# Side-chain edits in a minibinder against a tail assembly chaperone

The binder covers a mixed surface on its target, a tail assembly chaperone: hydrophobic side chains presented by helices, flanked by loops bearing polar and acidic residues.

Target sequence: MAYRITPAHSEKAKVQIEFEAEDGTIHTLNVRKWHYRPKAVVLESLKWVTEQEALVKSGERKDEPTDLDLMVFTLGLVQPDLAPIVEQLSLGEQFEIWQAWTGAITADDTDTSGATAAPADEAPEAS

The starting design is an 86-residue helical minibinder that meets this surface with its first and second helices.

Starting sequence: SEPEEQARTLYLQAQEKLEKLQEMRDEVKELEGEGGEALERAKRRFEKHKEEFEVQKDFFADMLEENGIVDEEYEEFIKEMEEFLS

All structures are models, and every effect on binding described here comes from calculation rather than experiment. Each step alters the template, meaning the best design so far, and is judged against it.

## 1. p.Lys48Tyr

Binder Lys48, in helix 2, forms a salt bridge with target Asp69, rests against Asp63 and Thr66, and lies near the like-charged Arg61. Replacing it with tyrosine is predicted to diminish binding, and the template stands. The variant has no reliable placement on the target; lost charge pairing or added bulk may be responsible.

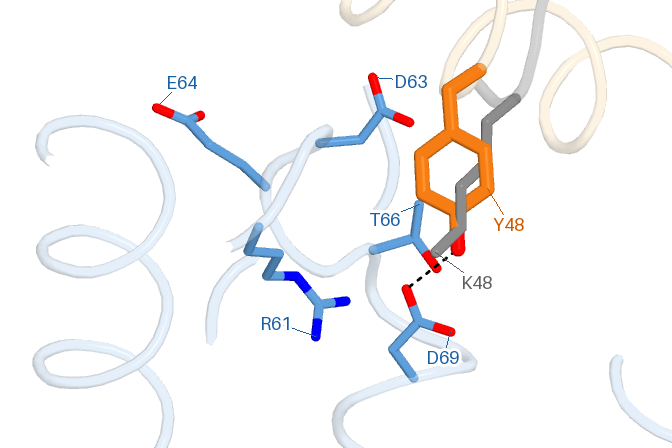
The p.Lys48Tyr site, with the old side chain in gray, the new one in orange, and target residues including Arg61, Asp63, Thr66 and Asp69 in blue. Here and below, any dashes link polar atoms that lie close in one sampled model; some don't hold up in repeat predictions, and the text doesn't count them.

## 2. p.Glu2Lys

This edit reverses the charge of binder Glu2, which hydrogen-bonds to target Thr106 from the start of helix 1. The modelled interface improves, and Lys2 enters the template. The lysine has no persistent partner, so the benefit may be a longer-range attraction to the acidic target stretch around Asp108 and Asp109.

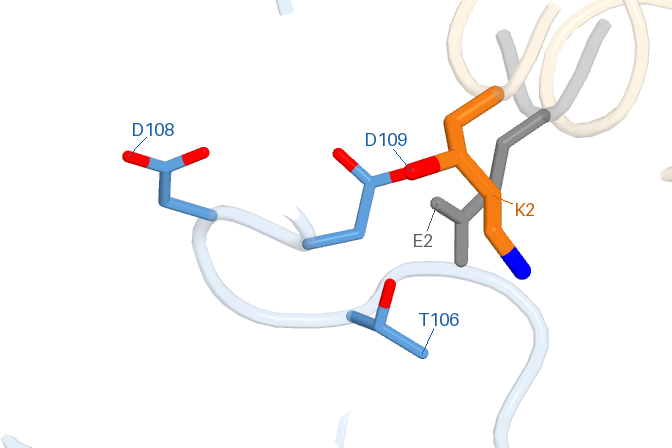
The p.Glu2Lys edit beside target Thr106, Asp108 and Asp109.

## 3. p.Glu52Tyr

Binder Glu52, in helix 2, hydrogen-bonds to target Thr66 and lies against Thr66 and Leu68, close to the similarly charged Asp69. Tyrosine here is predicted to impair binding and is not adopted. The resulting pose is too uncertain to interpret, although a ring might not reproduce the glutamate's hydrogen bond.

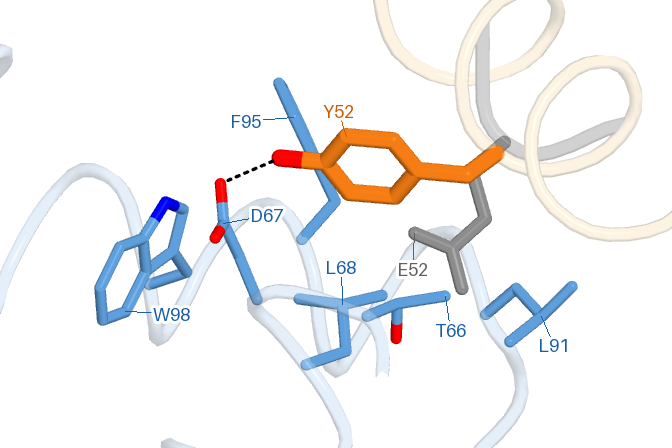
The p.Glu52Tyr edit among target Thr66, Leu68, Leu91 and Phe95.

## 4. p.Lys48Tyr

Tyrosine again replaces binder Lys48, the salt-bridge partner of target Asp69, now with Lys2 present. The modelled interface deteriorates sharply, and the edit is discarded. Once more no dependable pose emerges, suggesting that this largely acidic patch prefers a flexible cation to a neutral ring.

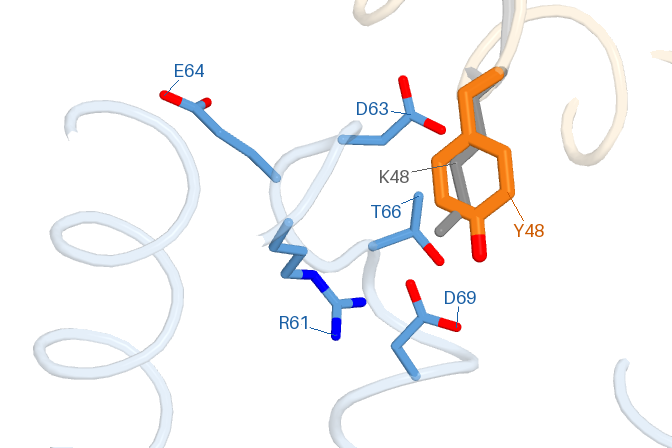
The p.Lys48Tyr variant superposed on the earlier design's pose, near target Arg61, Asp63, Thr66 and Asp69.

## 5. p.Glu52Asp

Aspartate keeps the charge of binder Glu52 but shortens the side chain that reaches target Thr66 and Leu68. This is predicted to diminish binding greatly, so the template is unchanged. The variant cannot be placed with confidence. A shorter acid may lose the hydrogen bond and packing while still repelling target Asp69.

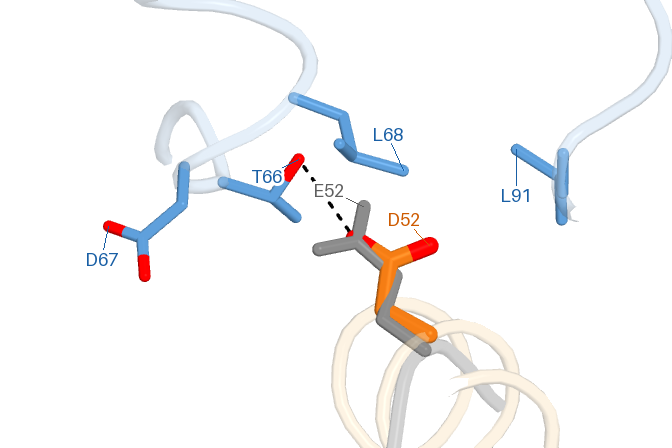
The p.Glu52Asp edit with target Thr66, Asp67, Leu68 and Leu91.

## 6. p.Pro3Arg and p.Asp62Asn

Neither binder Pro3, in helix 1, nor Asp62, in helix 2, touches the target consistently. Together, their replacements are predicted to boost binding, and both are carried forward. Arg3 and Asn62 also lack stable contacts in this model, but binder Lys2 gains a salt bridge with target Asp109. Each edit makes the binder less negative, which plausibly suits an acidic target, though their contributions cannot be separated.

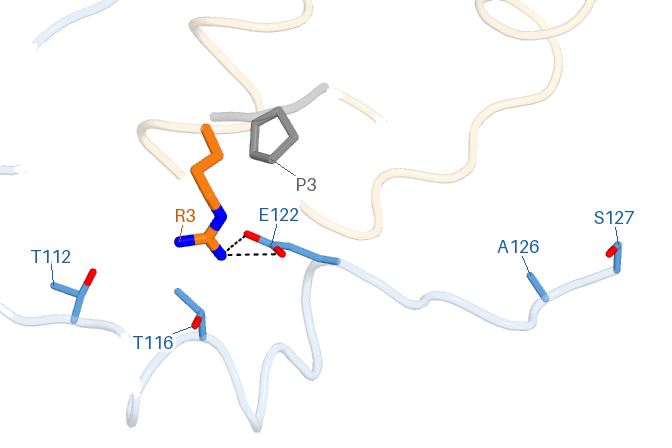
The p.Pro3Arg edit with target Thr112, Thr116, Glu122, Ala126 and Ser127.

## 7. p.Arg3Gly and p.Lys48Ser

This step replaces binder Arg3, which has no regular partner, and Lys48, which engages target Asp63, Thr66 and Asp69. The modelled interface deteriorates markedly, and neither edit is kept. The binder shifts: Ser48 hydrogen-bonds to target Asp63, Gly3 makes no lasting contact, and Lys2 loses its bridge to target Asp109. Reduced positive charge, serine's short reach and glycine's tendency to loosen helices could all contribute.

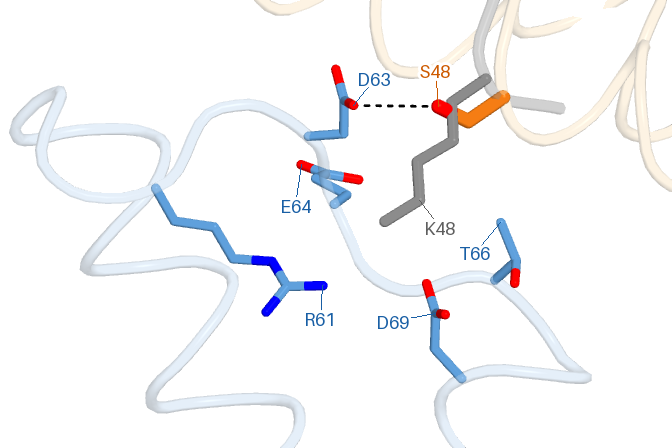
The p.Lys48Ser edit near target Arg61, Asp63, Thr66 and Asp69.

## 8. p.Phe77Leu

Binder Phe77 sits in helix 3, away from the target. The smaller leucine is predicted to improve binding and joins the template. Leu77 is likewise outside the interface, and the bridge from binder Lys2 to target Asp109 disappears. The contacts do not explain the gain; altered packing among the binder's helices is one possibility.

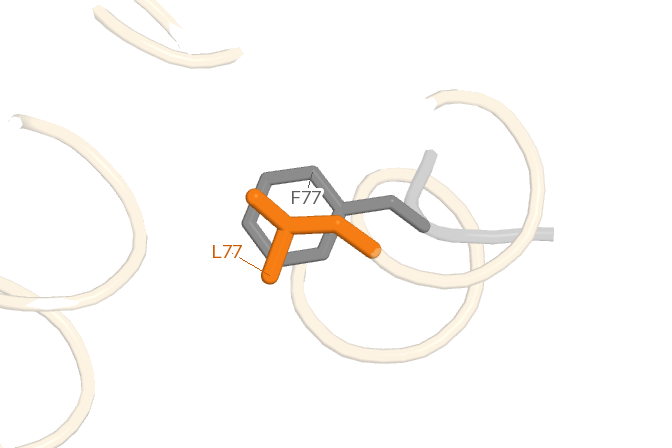
The p.Phe77Leu edit, with no target residue near enough to draw.

## 9. p.Arg3Lys

In the current template, binder Arg3 lies against target Asp108 and forms a salt bridge with it. Substituting lysine leaves predicted binding essentially unchanged, so arginine stays. Lys3 preserves the bridge, suggesting that either cation serves here.

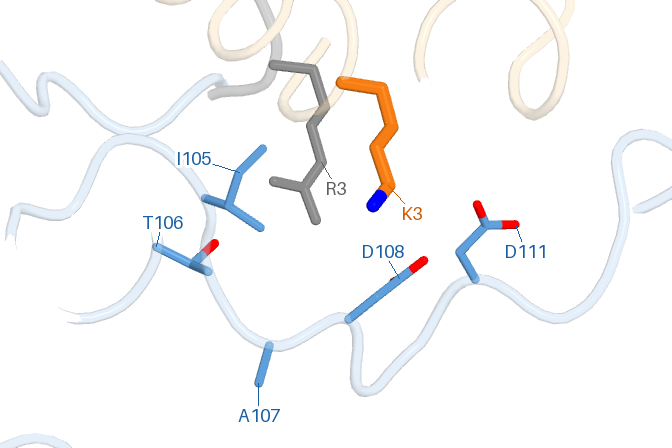
The p.Arg3Lys edit beside target Thr106, Asp108 and Asp111.

## 10. p.His49Asn

Binder His49, in helix 2, leans on target Thr66. With asparagine in its place, the modelled interface improves, and the variant becomes the template. Asn49 only grazes Thr66, so added contact is not the explanation. A smaller polar side chain may accommodate the target loop more easily.

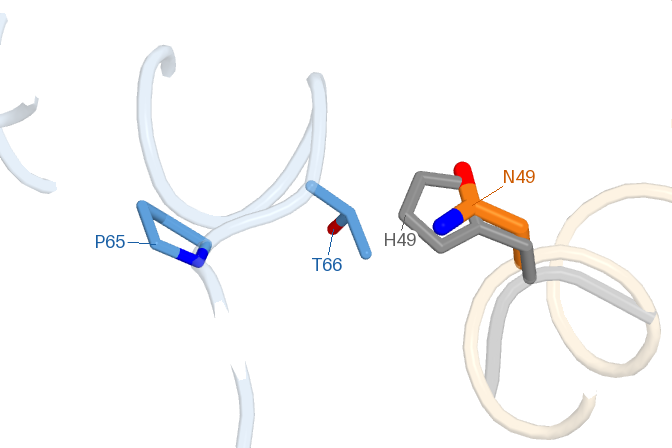
The p.His49Asn edit next to target Pro65 and Thr66.

## 11. p.Phe59Ile

The ring of binder Phe59, in helix 2, nestles among target Phe95, Glu96, Gln99 and Ile105. Isoleucine is predicted to impair binding severely and is rejected. No trustworthy pose is available, but a shorter, branched side chain probably cannot cover the same surface as a flat ring.

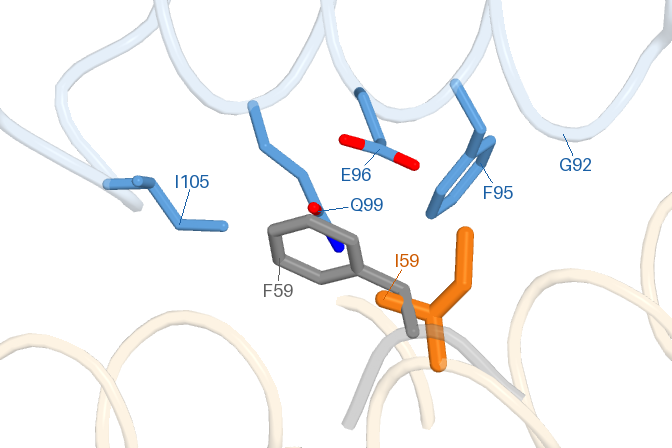
The p.Phe59Ile edit among target Phe95, Glu96, Gln99 and Ile105.

## 12. p.Gln22Lys

Lysine adds a positive charge at binder Gln22, a helix 1 residue without sustained target contact. The modelled interface is about as good as before, and the template keeps glutamine. Lys22 finds no partner either, which suggests that the value of positive charge depends on its location.

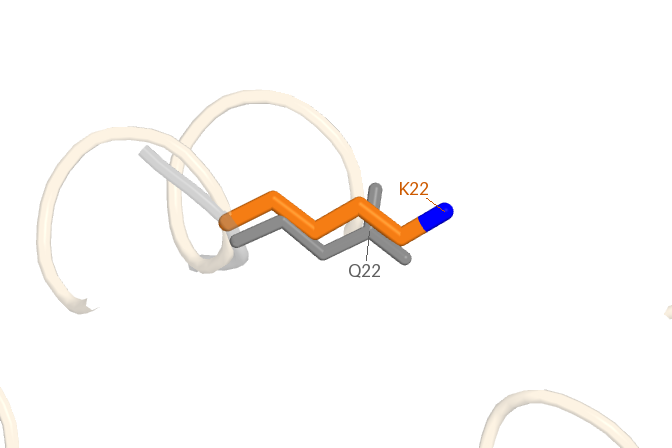
The p.Gln22Lys edit, with no target residue within drawing distance.

## 13. p.Phe59Leu

Leucine offers another aliphatic substitute for binder Phe59 against target Phe95, Glu96, Gln99 and Ile105. It is predicted to diminish binding substantially, and phenylalanine remains. Leu59 still touches Phe95 and Glu96 but not Gln99 or Ile105, and binder Gln13 loses its hydrogen bond to Gln99. New contacts from binder Lys2 to target Thr106 and binder Leu10 to target Ile105 apparently cannot offset the reduced coverage.

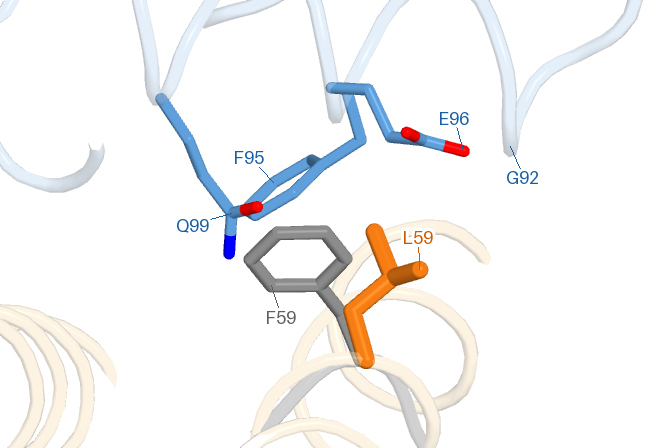
The p.Phe59Leu edit, with the old binder superposed on the new pose, near target Gly92, Phe95, Glu96 and Gln99.

## 14. p.Leu10Ala

This edit trims binder Leu10, which rests on target Gln99 from helix 1, to a methyl side chain. The modelled interface deteriorates considerably, so leucine is retained. Ala10 scarcely reaches Gln99, and binder Arg3 loses its bridge to target Asp108. Leucine's bulk may help seat this end of the helix.

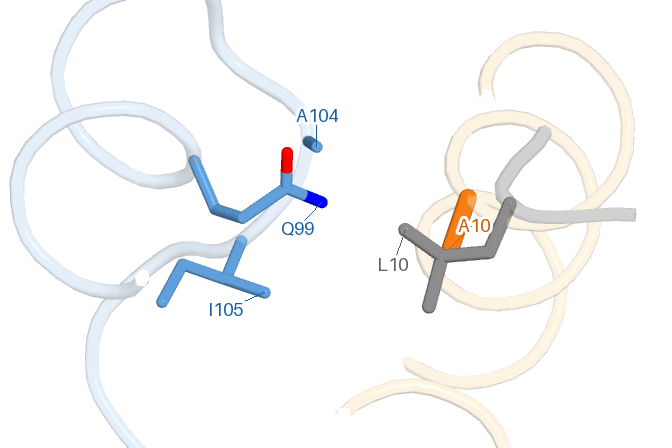
The p.Leu10Ala edit with target Gln99, Ala104 and Ile105.

## 15. p.Glu52Tyr

Binder Glu52 still contacts target Thr66 and Leu68 near Asp69, and tyrosine replaces it as in step 3. Here the edit is predicted to boost binding and is adopted. Tyr52 gives up Thr66 and packs against target Leu68 and Phe95, while binder Val55 gains contact with target Gly92. Binder Lys48 is no longer close to target Arg61, and binder Leu10 and Gln13 release target Gln99.

Hydrophobic packing and relief of charge repulsion probably outweigh the lost hydrogen bonds. Since step 3, the template has acquired Arg3, Asn49, Asn62 and Leu77. Asn49, about a helical turn away, may make room for the ring, but no variant isolates that effect.

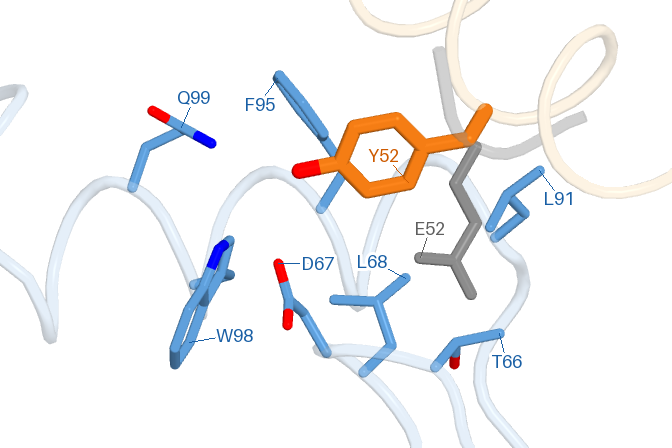
The p.Glu52Tyr edit amid target Thr66, Leu68, Phe95 and Trp98.

## 16. p.Phe59Trp

Tryptophan enlarges the ring system of binder Phe59, which now contacts target Phe95, Glu96 and Ile105. The edit is predicted to impair binding strongly and is dropped. The binder's position becomes uncertain, perhaps because the indole is too large for the site.

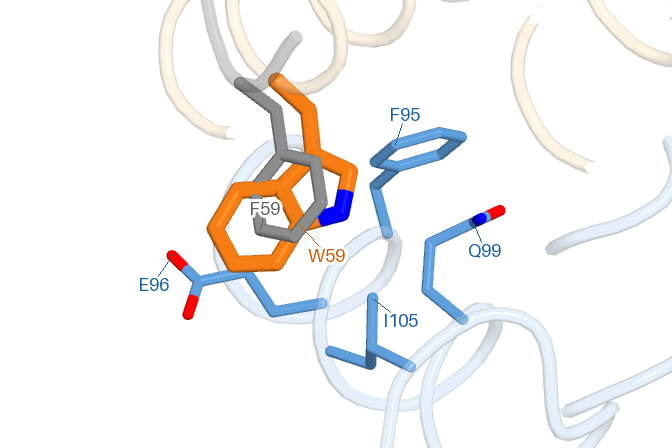
The p.Phe59Trp edit near target Phe95, Glu96, Gln99 and Ile105.

## 17. p.Phe59Tyr

Tyrosine adds a hydroxyl to binder Phe59 where it meets target Phe95, Glu96 and Ile105. The modelled interface deteriorates greatly, leaving the template as it is. Tyr59 keeps the same partners, but packing is lost between binder Arg44, Val55 and Met63 and target Asp63, Gly92 and Ile105, respectively. Binder Gln13 regains its hydrogen bond to target Gln99, and binder Lys48 again touches target Asp63 and nears Arg61. The hydroxyl may be costly to bury or may disturb the neighbouring fit.

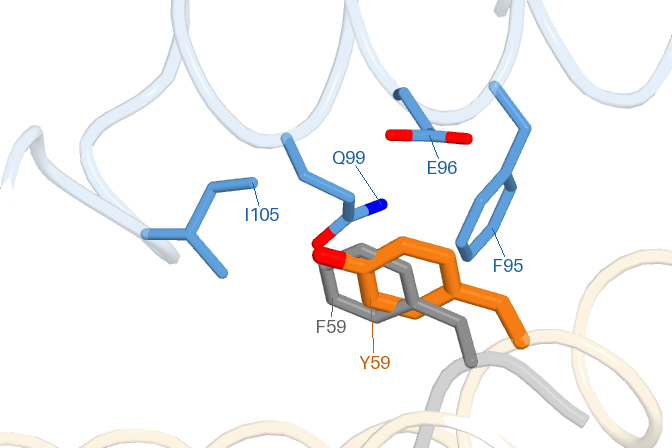
The p.Phe59Tyr edit with target Phe95, Glu96, Gln99 and Ile105.

## The final design and the target's preferences

The best design is the template from step 15, carrying p.Glu2Lys, p.Pro3Arg, p.His49Asn, p.Glu52Tyr, p.Asp62Asn and p.Phe77Leu. Its interface is modelled with confidence, and it is predicted to bind far better than the starting design.

Final sequence: SKREEQARTLYLQAQEKLEKLQEMRDEVKELEGEGGEALERAKRRFEKNKEYFEVQKDFFANMLEENGIVDEEYEELIKEMEEFLS

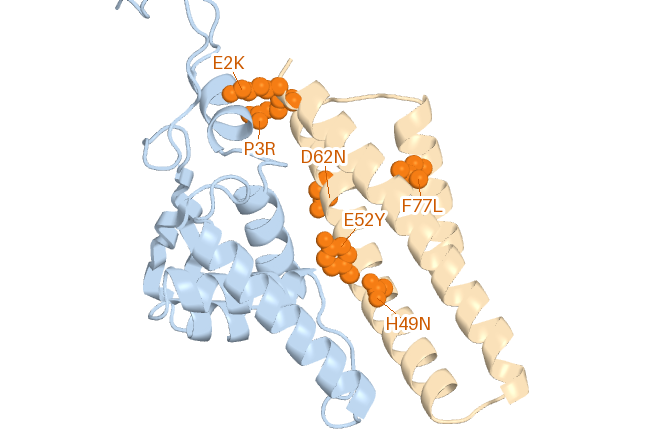
The whole final complex, with the target in pale blue, the binder in pale orange, and side chains that differ from the start as orange spheres.

The predictions favor a hydrophobic centre on binder helix 2, where Tyr52, Val55, Gln56 and Phe59 gather around target Phe95, and binder Met63 meets target Ile105. Position 59 prefers phenylalanine to every alternative tried. Tyrosine at 52 helps only in the later template, so it is best transferred with the accompanying edits, including Asn49 and Leu77.

Around this centre, the models favor positive side chains facing acidic target segments. Binder Arg44 and Arg45, neither of them varied, pair with target Asp63 and Glu64, while binder Lys48 lies on target Thr66. On helix 1, Lys2 pairs with target Asp109, Gln6 and Thr9 meet the target loop from Ala104 to Thr106, and position 3 accepts arginine or lysine. The predictions argue against aliphatic, larger or hydroxyl-bearing replacements for binder Phe59, aspartate at 52, alanine at 10, tyrosine at 48, and serine at 48 combined with glycine at 3.